WGR domain-containing protein, from Cyanobacteriota

Target sequence: MTSYTISQNSSQLYKNYLIVTRFARAWWWATVIDPSGIELTQGIFCHAEGQSSPREAIERAQRDIDTFDRHQGFYSSGH
Starting nanobody, numbered sequentially along the chain: DVQLQASGGGSVQAGGSLRLSCVASQNILIFLYMGWYRQVPGSQRERVALIAPDASLAAGSVEGRFTISRDNAKNSIYLQMNNLKPEDSAVYYCRAVSDDEYWGQGTQVTVSS

Both the structures and the binding outcomes below were computed, by scoring interfaces that a model had generated; nothing was measured at the bench.

The first mutant carried L32Y/L50V/D54H, one replacement in CDR1 and two in CDR2. It was predicted to diminish binding, so the starting nanobody stayed the baseline. Neither the baseline nor the mutant had a reliably modelled interface, so no contact could explain the drop. The chemistry had shifted in several ways at once: Leu32 gained a polar aromatic ring, Leu50 became a smaller Val50, and Asp54 gave up its negative charge for the ring of His54. Any of these might have hurt, and the mutant could not say which.

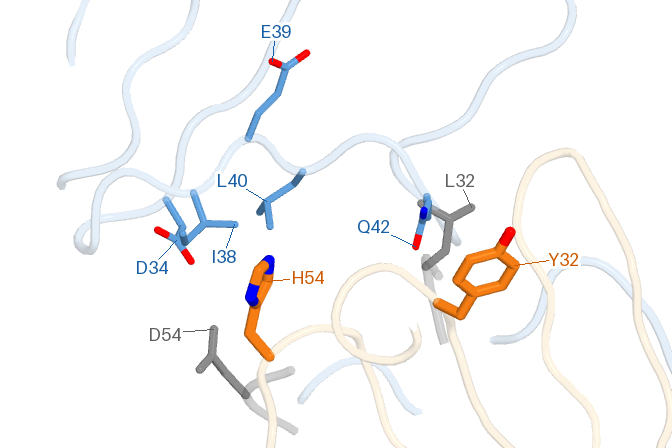
Close-up of L32Y and D54H, the old binder laid onto the new pose, with old side chains in gray, new ones in orange, and target residues Asp34, Ile38, Glu39, Leu40 and Gln42 in blue. Throughout, dashed lines are the polar contacts of just the one model drawn; the text counts only contacts that most of the models share.

The next mutant, L32Y/L57Y, put tyrosine in place of leucine in both CDR1 and CDR2. By the model, it was less likely to bind than the baseline, which did not change. The interface was again too uncertain to assign contacts to either residue. Tyrosine is larger than leucine and carries a hydroxyl group, so one or both sites may have been poorly suited to a bulky, partly polar ring. That is an inference from side-chain character alone.

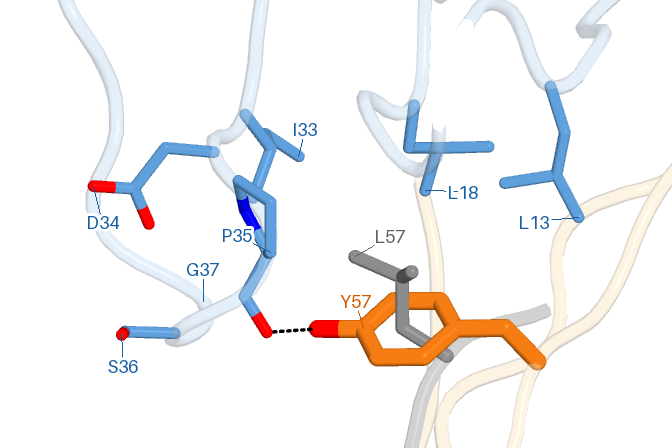
Close-up of L57Y, with target residues including Leu13, Leu18, Ile33, Asp34 and Pro35.

L57F/S98G followed. Phe57 kept the CDR2 position hydrophobic but made it aromatic, while Gly98 removed a small polar side chain from CDR3. The calculation disfavored the pair, and the baseline was kept. There were still no dependable contacts to compare. Phenylalanine lacks tyrosine's hydroxyl, so if position 57 was at fault, the size and flatness of a ring may have mattered more than its polarity. The glycine, which also loosens the backbone, could equally have been responsible.

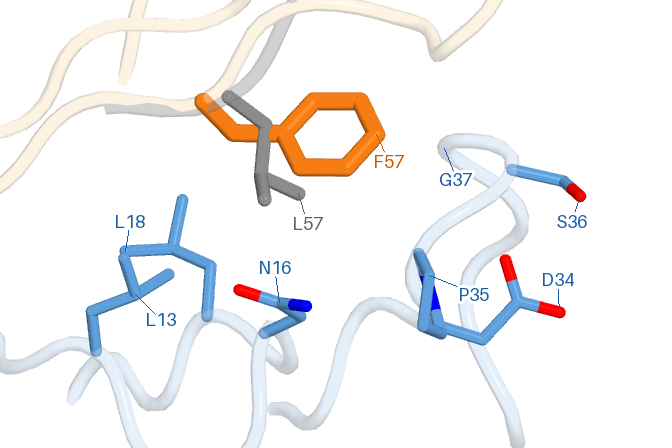
Close-up of L57F, with target residues including Leu13, Asn16, Leu18, Asp34 and Pro35.

L32Q/S56A/D99G came next: a polar amide for a greasy side chain in CDR1, the loss of a hydroxyl in CDR2, and the loss of a negative charge in CDR3. This mutant was expected to bind about as well as the baseline, and it was not carried forward. With no trustworthy interface on either side, the contacts could not show whether the replacements were each neutral or whether gains and losses had cancelled. At least the set as a whole appeared to be tolerated.

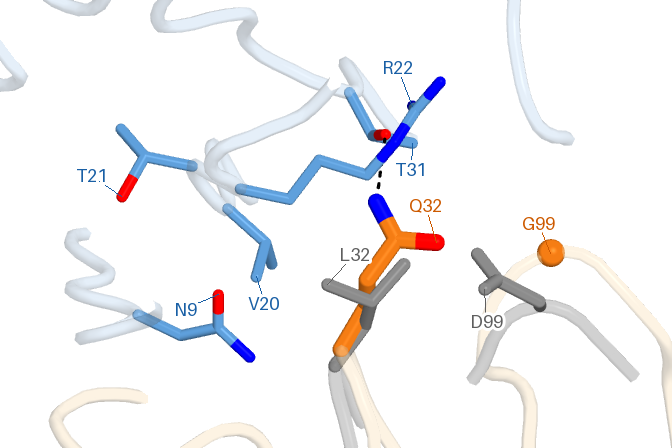
Close-up of L32Q and D99G, with target residues Asn9, Val20, Thr21, Arg22 and Thr31.

The mutant L32M/Y33R/D54E changed neighboring residues in CDR1 and one in CDR2. It was expected to be a weaker binder, and the baseline stood. Met32 remained hydrophobic and Glu54 kept the negative charge of Asp54 on a longer side chain. The sharpest chemical change was at position 33, where a neutral aromatic ring became a positively charged chain. That may have been the costly step, but the modelled contacts were too unsettled to confirm it.

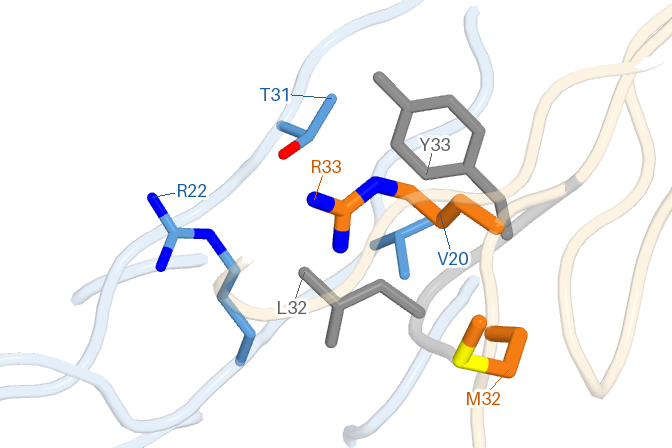
Close-up of Y33R and L32M, the old binder laid onto the new pose, with target residues Val20, Arg22 and Thr31.

In L29M/D54N/L57Y, Met29 replaced one hydrophobic CDR1 residue with another, Asn54 removed a charge from CDR2 while staying close in size, and Tyr57 again brought a ring to the far side of that loop. The mutant was predicted to bind more weakly, leaving the baseline as it was. No contacts were defined well enough to divide the blame. The bulk of Tyr57 and the missing charge at position 54 were both plausible causes.

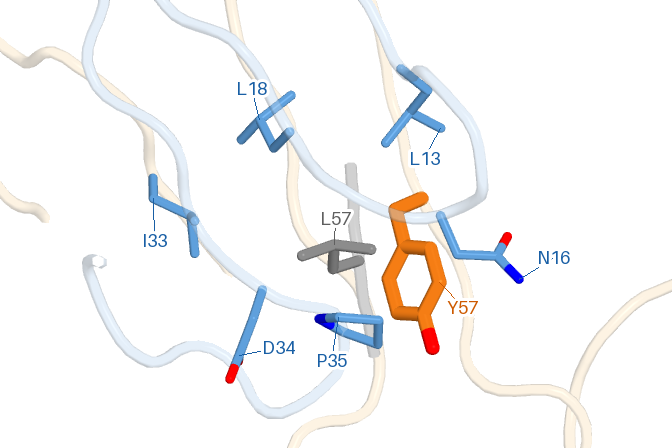
Close-up of L57Y, with target residues including Leu13, Asn16, Leu18, Ile33 and Pro35.

L32T/A55P placed a small polar residue in CDR1 and a proline in CDR2. Binding was predicted to be diminished, and neither replacement was kept. The interface remained unresolved before and after. Proline's ring restricts the backbone, so Pro55 may have kept CDR2 from adopting a useful shape; Thr32, shorter and more polar than leucine, may also have contributed.

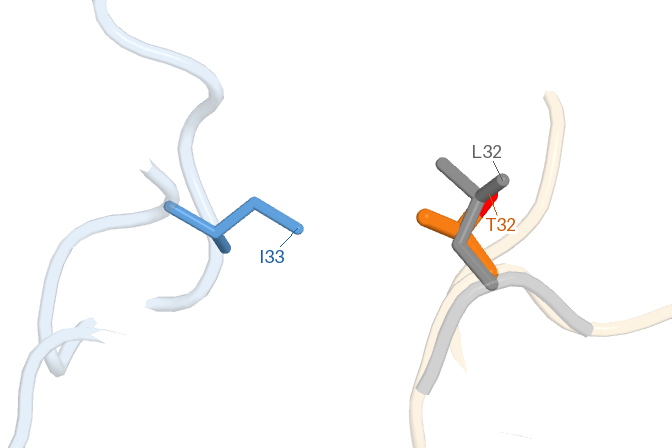
Close-up of L32T, the old binder laid onto the new pose, with target residue Ile33.

The next mutant, P53A/L57M, altered only CDR2. Ala53 took away a proline, and Met57 exchanged a branched hydrophobic side chain for a longer, flexible one. It was favored by the calculation and became the new baseline. For the first time the modelled interface was well defined. The backbone of Ala53 hydrogen-bonded to the target's Ser11, and Met57 lay against Leu13 and Leu18 of the target. A flexible hydrophobic chain suits such a greasy patch, and removing proline may have let the loop settle, though the replacements were not separated.

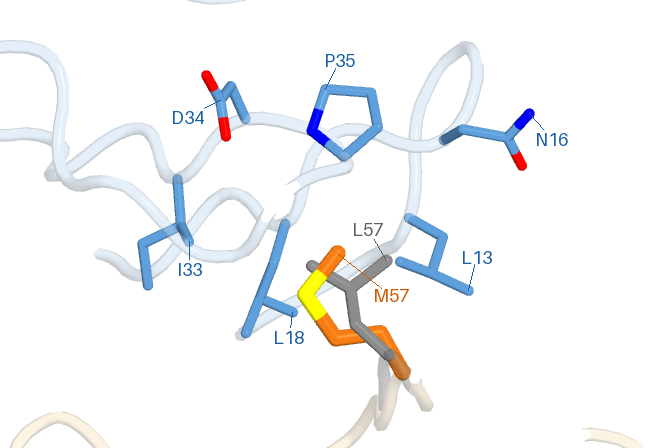
Close-up of L57M, with target residues including Leu13, Asn16, Leu18, Ile33 and Pro35.

Onto that baseline went L29F/D54Y/S98V, with one replacement in each CDR. The mutant was predicted to bind far more weakly, and the baseline was retained. In the baseline, Leu29 had only brushed the target's Gln8, and Ser98 only Arg22. Asp54 was more involved: its backbone hydrogen-bonded to Ser11, its side chain hydrogen-bonded to the backbone of Ser11, and it also rested against that residue. None of this could be placed reliably in the mutant. Swapping a compact, charged side chain for a large ring at position 54 was probably disruptive, although the other replacements could have shared in the loss.

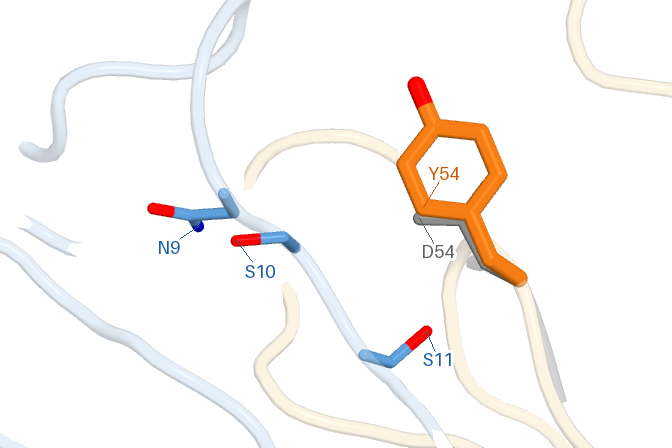
Close-up of D54Y, with target residues Asn9, Ser10 and Ser11.

L29I/L32Q/D99G combined a subtle change of hydrophobic shape in CDR1, a polar amide in the same loop, and the removal of an acidic side chain from CDR3. The model rated it more likely to bind, and all three replacements entered the baseline. Ile29 now rested against Gln8 of the target. Gln32 kept Leu32's packing against Val20 and Arg22 and added a hydrogen bond to Thr31. Against that, Gly99 gave up the salt bridge that Asp99 had made with Arg22, and Asp54 lost its side-chain hydrogen bond to Ser11's backbone. Elsewhere, the binder's Tyr33 gained packing on Val20 and Glu39, and Leu50 on Leu18. An amide can serve both polar and nonpolar neighbors, which may have helped at position 32, but the gain belonged to the whole set.

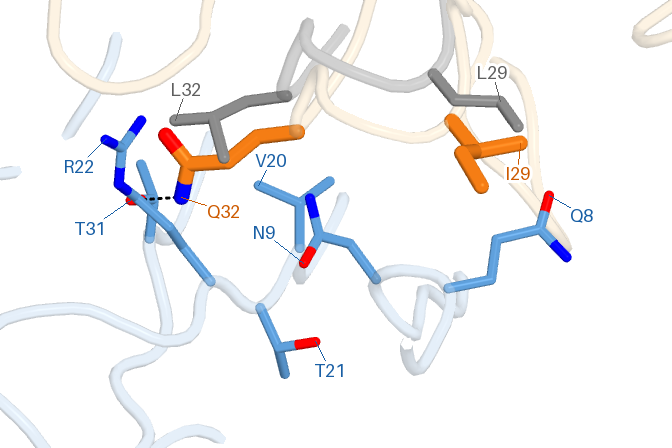
Close-up of L32Q and L29I, with target residues including Gln8, Asn9, Val20, Arg22 and Thr31.

I29M/Y33V/A55L was the next mutant: a more flexible hydrophobic chain and the loss of an aromatic ring in CDR1, with a larger side chain in CDR2. It was expected to be a much weaker binder, so the baseline held. Before the change, Tyr33 had packed on Val20, Ile33 and Glu39 of the target and hydrogen-bonded to Glu39, while Ala55 had fitted against Ser11 and Gln12, with its backbone hydrogen-bonded to Ser11. The mutant offered no dependable interface. Val33 has neither a ring nor a hydroxyl, so it could not replace what Tyr33 had provided; that was a likely part of the loss, alongside the extra bulk of Leu55.

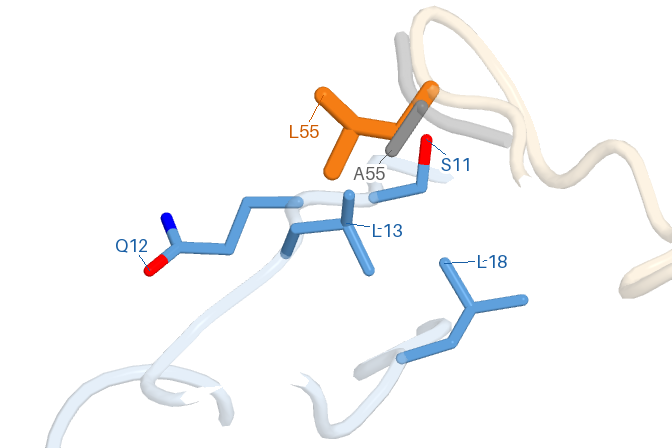
Close-up of A55L, the variant laid onto the earlier design's pose, with target residues Ser11, Gln12, Leu13 and Leu18.

S56N/G99Y enlarged a small polar residue in CDR2 and put a full aromatic side chain on a bare glycine in CDR3. Binding was predicted to fall sharply, and the baseline was unchanged. Both original residues had made only slight contact, Ser56 with Leu13 and Gly99 with Arg22, yet the modelled interface no longer held together. Tyr99 was the larger addition and may have crowded the loop's approach to the target, though Asn56 was not ruled out.

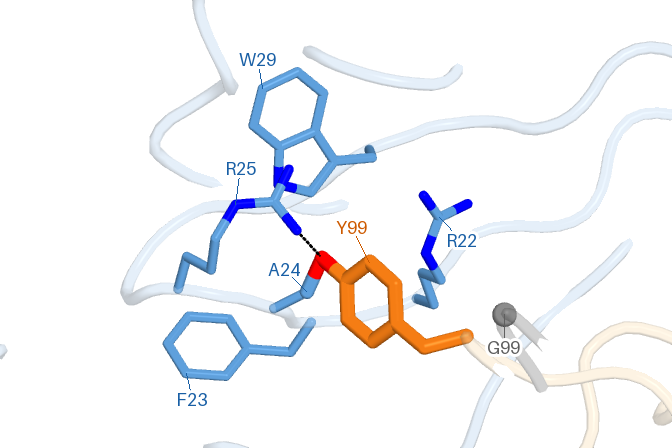
Close-up of G99Y, with target residues Arg22, Phe23, Ala24, Arg25 and Trp29.

The mutant Q32L/A52G/S98G returned leucine to CDR1 and introduced glycine in both CDR2 and CDR3. The calculation strongly disfavored it, and none of the replacements was adopted. Leu32 could not make the side-chain hydrogen bond that Gln32 had made to Thr31. Ala52 had only grazed Ser11 and Val20, and Ser98 only Arg22. Losing the amide was a reasonable suspect, but with the whole interface uncertain, the separate effects could not be read.

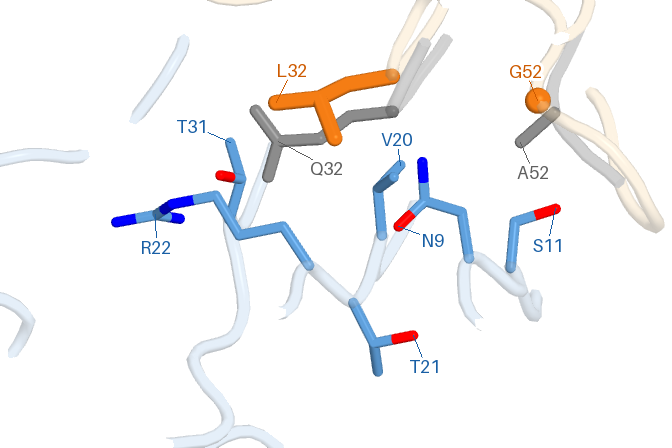
Close-up of Q32L and A52G, with target residues including Asn9, Ser11, Val20, Arg22 and Thr31.

A52G was then tried alone, trimming a CDR2 side chain to a single hydrogen. It was predicted to bind more tightly than the baseline and replaced it. Here the credit could be assigned: in this setting, glycine at position 52 helped. Gly52 still touched Ser11 lightly but no longer reached Val20. Around it, Gln32 gained packing on Thr21, and the side chain of Asp54 regained its hydrogen bond to the backbone of Ser11. Less bulk at position 52 may have let its neighbors sit better. It also meant that the poor showing of the preceding mutant probably came from Q32L, S98G or both.

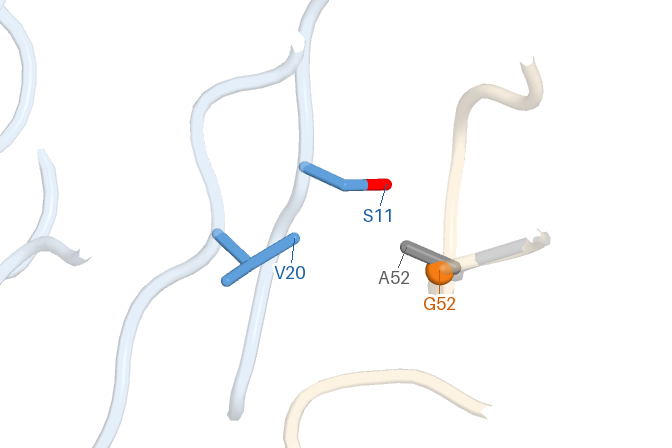
Close-up of A52G, with target residues Ser11 and Val20.

F31Y/Q32R changed adjacent CDR1 residues, adding a hydroxyl to one ring and a positive charge next door. The mutant was much less likely to bind, by the model, and the baseline remained. Tyr31 preserved the backbone hydrogen bond that Phe31 had made to the target's Asn9. Arg32 kept the hydrogen bond to Thr31 and the packing on Arg22, but lost contact with Val20 and Thr21. Met57 gained packing on Pro35, while Leu50 lost its packing on Leu18. The most plausible problem was charge: Arg32 sat close to the target's Arg22, and like charges repel.

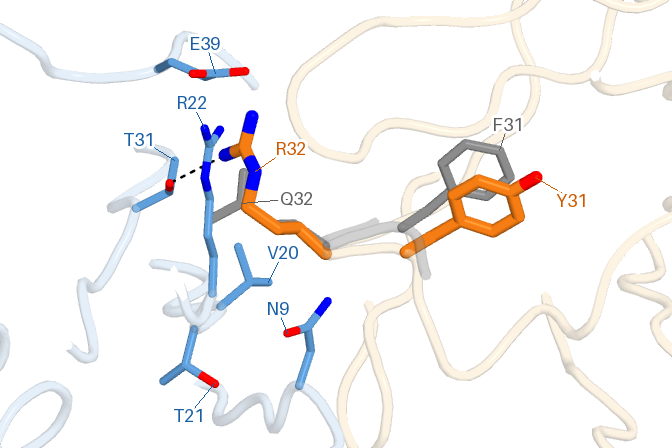
Close-up of Q32R and F31Y, with target residues including Asn9, Val20, Arg22, Thr31 and Glu39.

I29N/A58Y/S98D brought a polar amide to CDR1, a tyrosine to the end of CDR2, and a negative charge to CDR3. It was expected to be a stronger binder and became the baseline. Asn29 made only light contact with Gln8 and Asn9, much as Ile29 had with Asn9. Tyr58, like Ala58 before it, had no lasting contact with the target, so its role was unclear. Asp98 formed a backbone hydrogen bond to Arg22, where Ser98 had made only marginal contact. Met57 gained packing on Tyr17, while Asp54 lost its side-chain hydrogen bond to Ser11's backbone. An acidic residue near Arg22 is a sensible match of charge, but the three replacements were never tested apart.

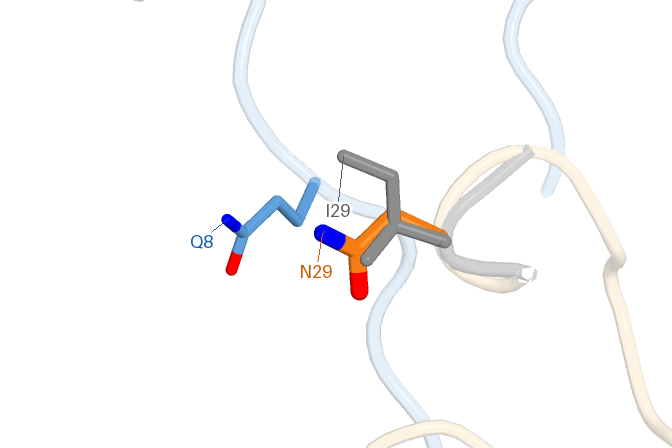
Close-up of I29N, with target residue Gln8.

Y33W/M57Y/G99P widened the aromatic system in CDR1, put a ring in place of methionine in CDR2, and set a rigid proline in CDR3. The mutant was predicted to diminish binding severely, and the baseline was kept. Tyr33 had packed on Val20, Ile33 and Glu39 and hydrogen-bonded to Glu39. Met57 had covered Leu13, Tyr17 and Leu18, while Gly99 had barely met Arg22. No dependable interface survived. The bulkier Trp33, the stiffer Tyr57 and the constrained Pro99 were all possible causes.

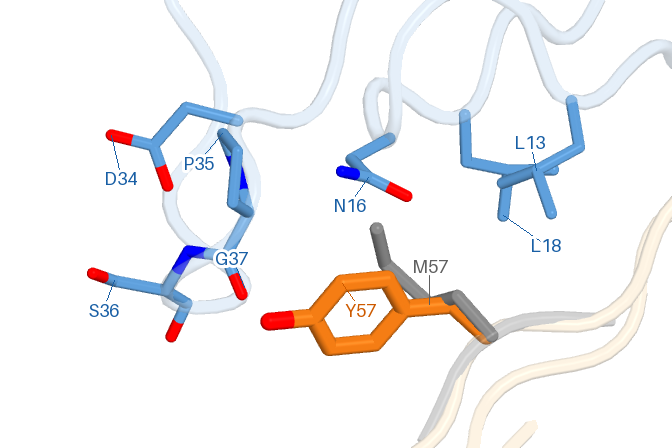
Close-up of M57Y, the variant laid onto the earlier design's pose, with target residues including Leu13, Asn16, Leu18, Asp34 and Pro35.

The mutant N29H/M57Y/R95Y placed aromatic side chains in all three CDRs, removing a positive charge from CDR3 in the process. It was predicted to bind far more weakly, and the baseline stayed in place. The binder was modelled in a different position on the target. His29 had no steady partner, Tyr57 kept Leu13 but not Tyr17 or Leu18, and Tyr95 touched Leu18 and Ile33 lightly where Arg95 had grazed Glu39. The ring at position 57 may have covered the hydrophobic patch less well than flexible methionine, but the shifted pose prevented a clean assignment.

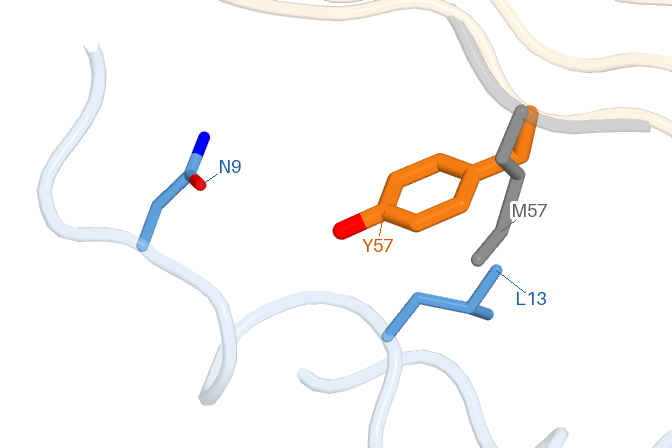
Close-up of M57Y, the old binder laid onto the new pose, with target residues Asn9 and Leu13.

The best design overall was therefore the I29N/A58Y/S98D mutant, which also carried the earlier accepted replacements P53A, L57M, L32Q, D99G and A52G. It was predicted to bind far better than the starting nanobody, through a confidently modelled interface.

Best design: DVQLQASGGGSVQAGGSLRLSCVASQNINIFQYMGWYRQVPGSQRERVALIGADASMYAGSVEGRFTISRDNAKNSIYLQMNNLKPEDSAVYYCRAVDGDEYWGQGTQVTVSS

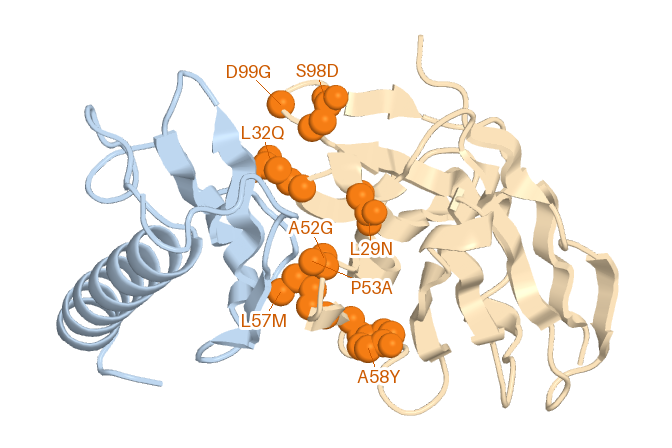
The whole final complex, with the target in pale blue, the binder in pale orange, and the side chains that differ from the start shown as orange spheres.

What the predictions favored for this target was a compact CDR2 held against Ser11, flanked by hydrophobic and polar contacts. In the best model, the backbones of Ala53, Asp54 and Ala55 all hydrogen-bonded to Ser11. Small residues suited positions 52, 53 and 55; only glycine at 52 was tested alone. Asp54 was best left in place, since every mutant that changed it fared worse, always in company with other replacements. Position 57 called for a flexible hydrophobic chain to cover Leu13, Tyr17 and Leu18, and every mutant with an aromatic ring there was disfavored.

In CDR1, position 32 favored a neutral amide able to pack near Val20 and Arg22 and hydrogen-bond to Thr31; a positive charge there was best avoided. Tyr33 was worth keeping for its packing on Val20, Ile33 and Glu39 and its hydrogen bond to Glu39. Phe31 contributed a backbone hydrogen bond to Asn9. Position 29 touched the target only lightly, and its preference remained unclear.

In CDR3, aspartate at 98 looked promising beside Arg22, while glycine at 99 appeared preferable to tyrosine or proline, though neither position was isolated. Leu50 packed on Leu18 and Ile33, and the framework's Arg47 hydrogen-bonded to the backbone of Pro35 and Ser36. Arg47 was never varied, and Leu50 only once, in a group, so keeping both was the cautious choice.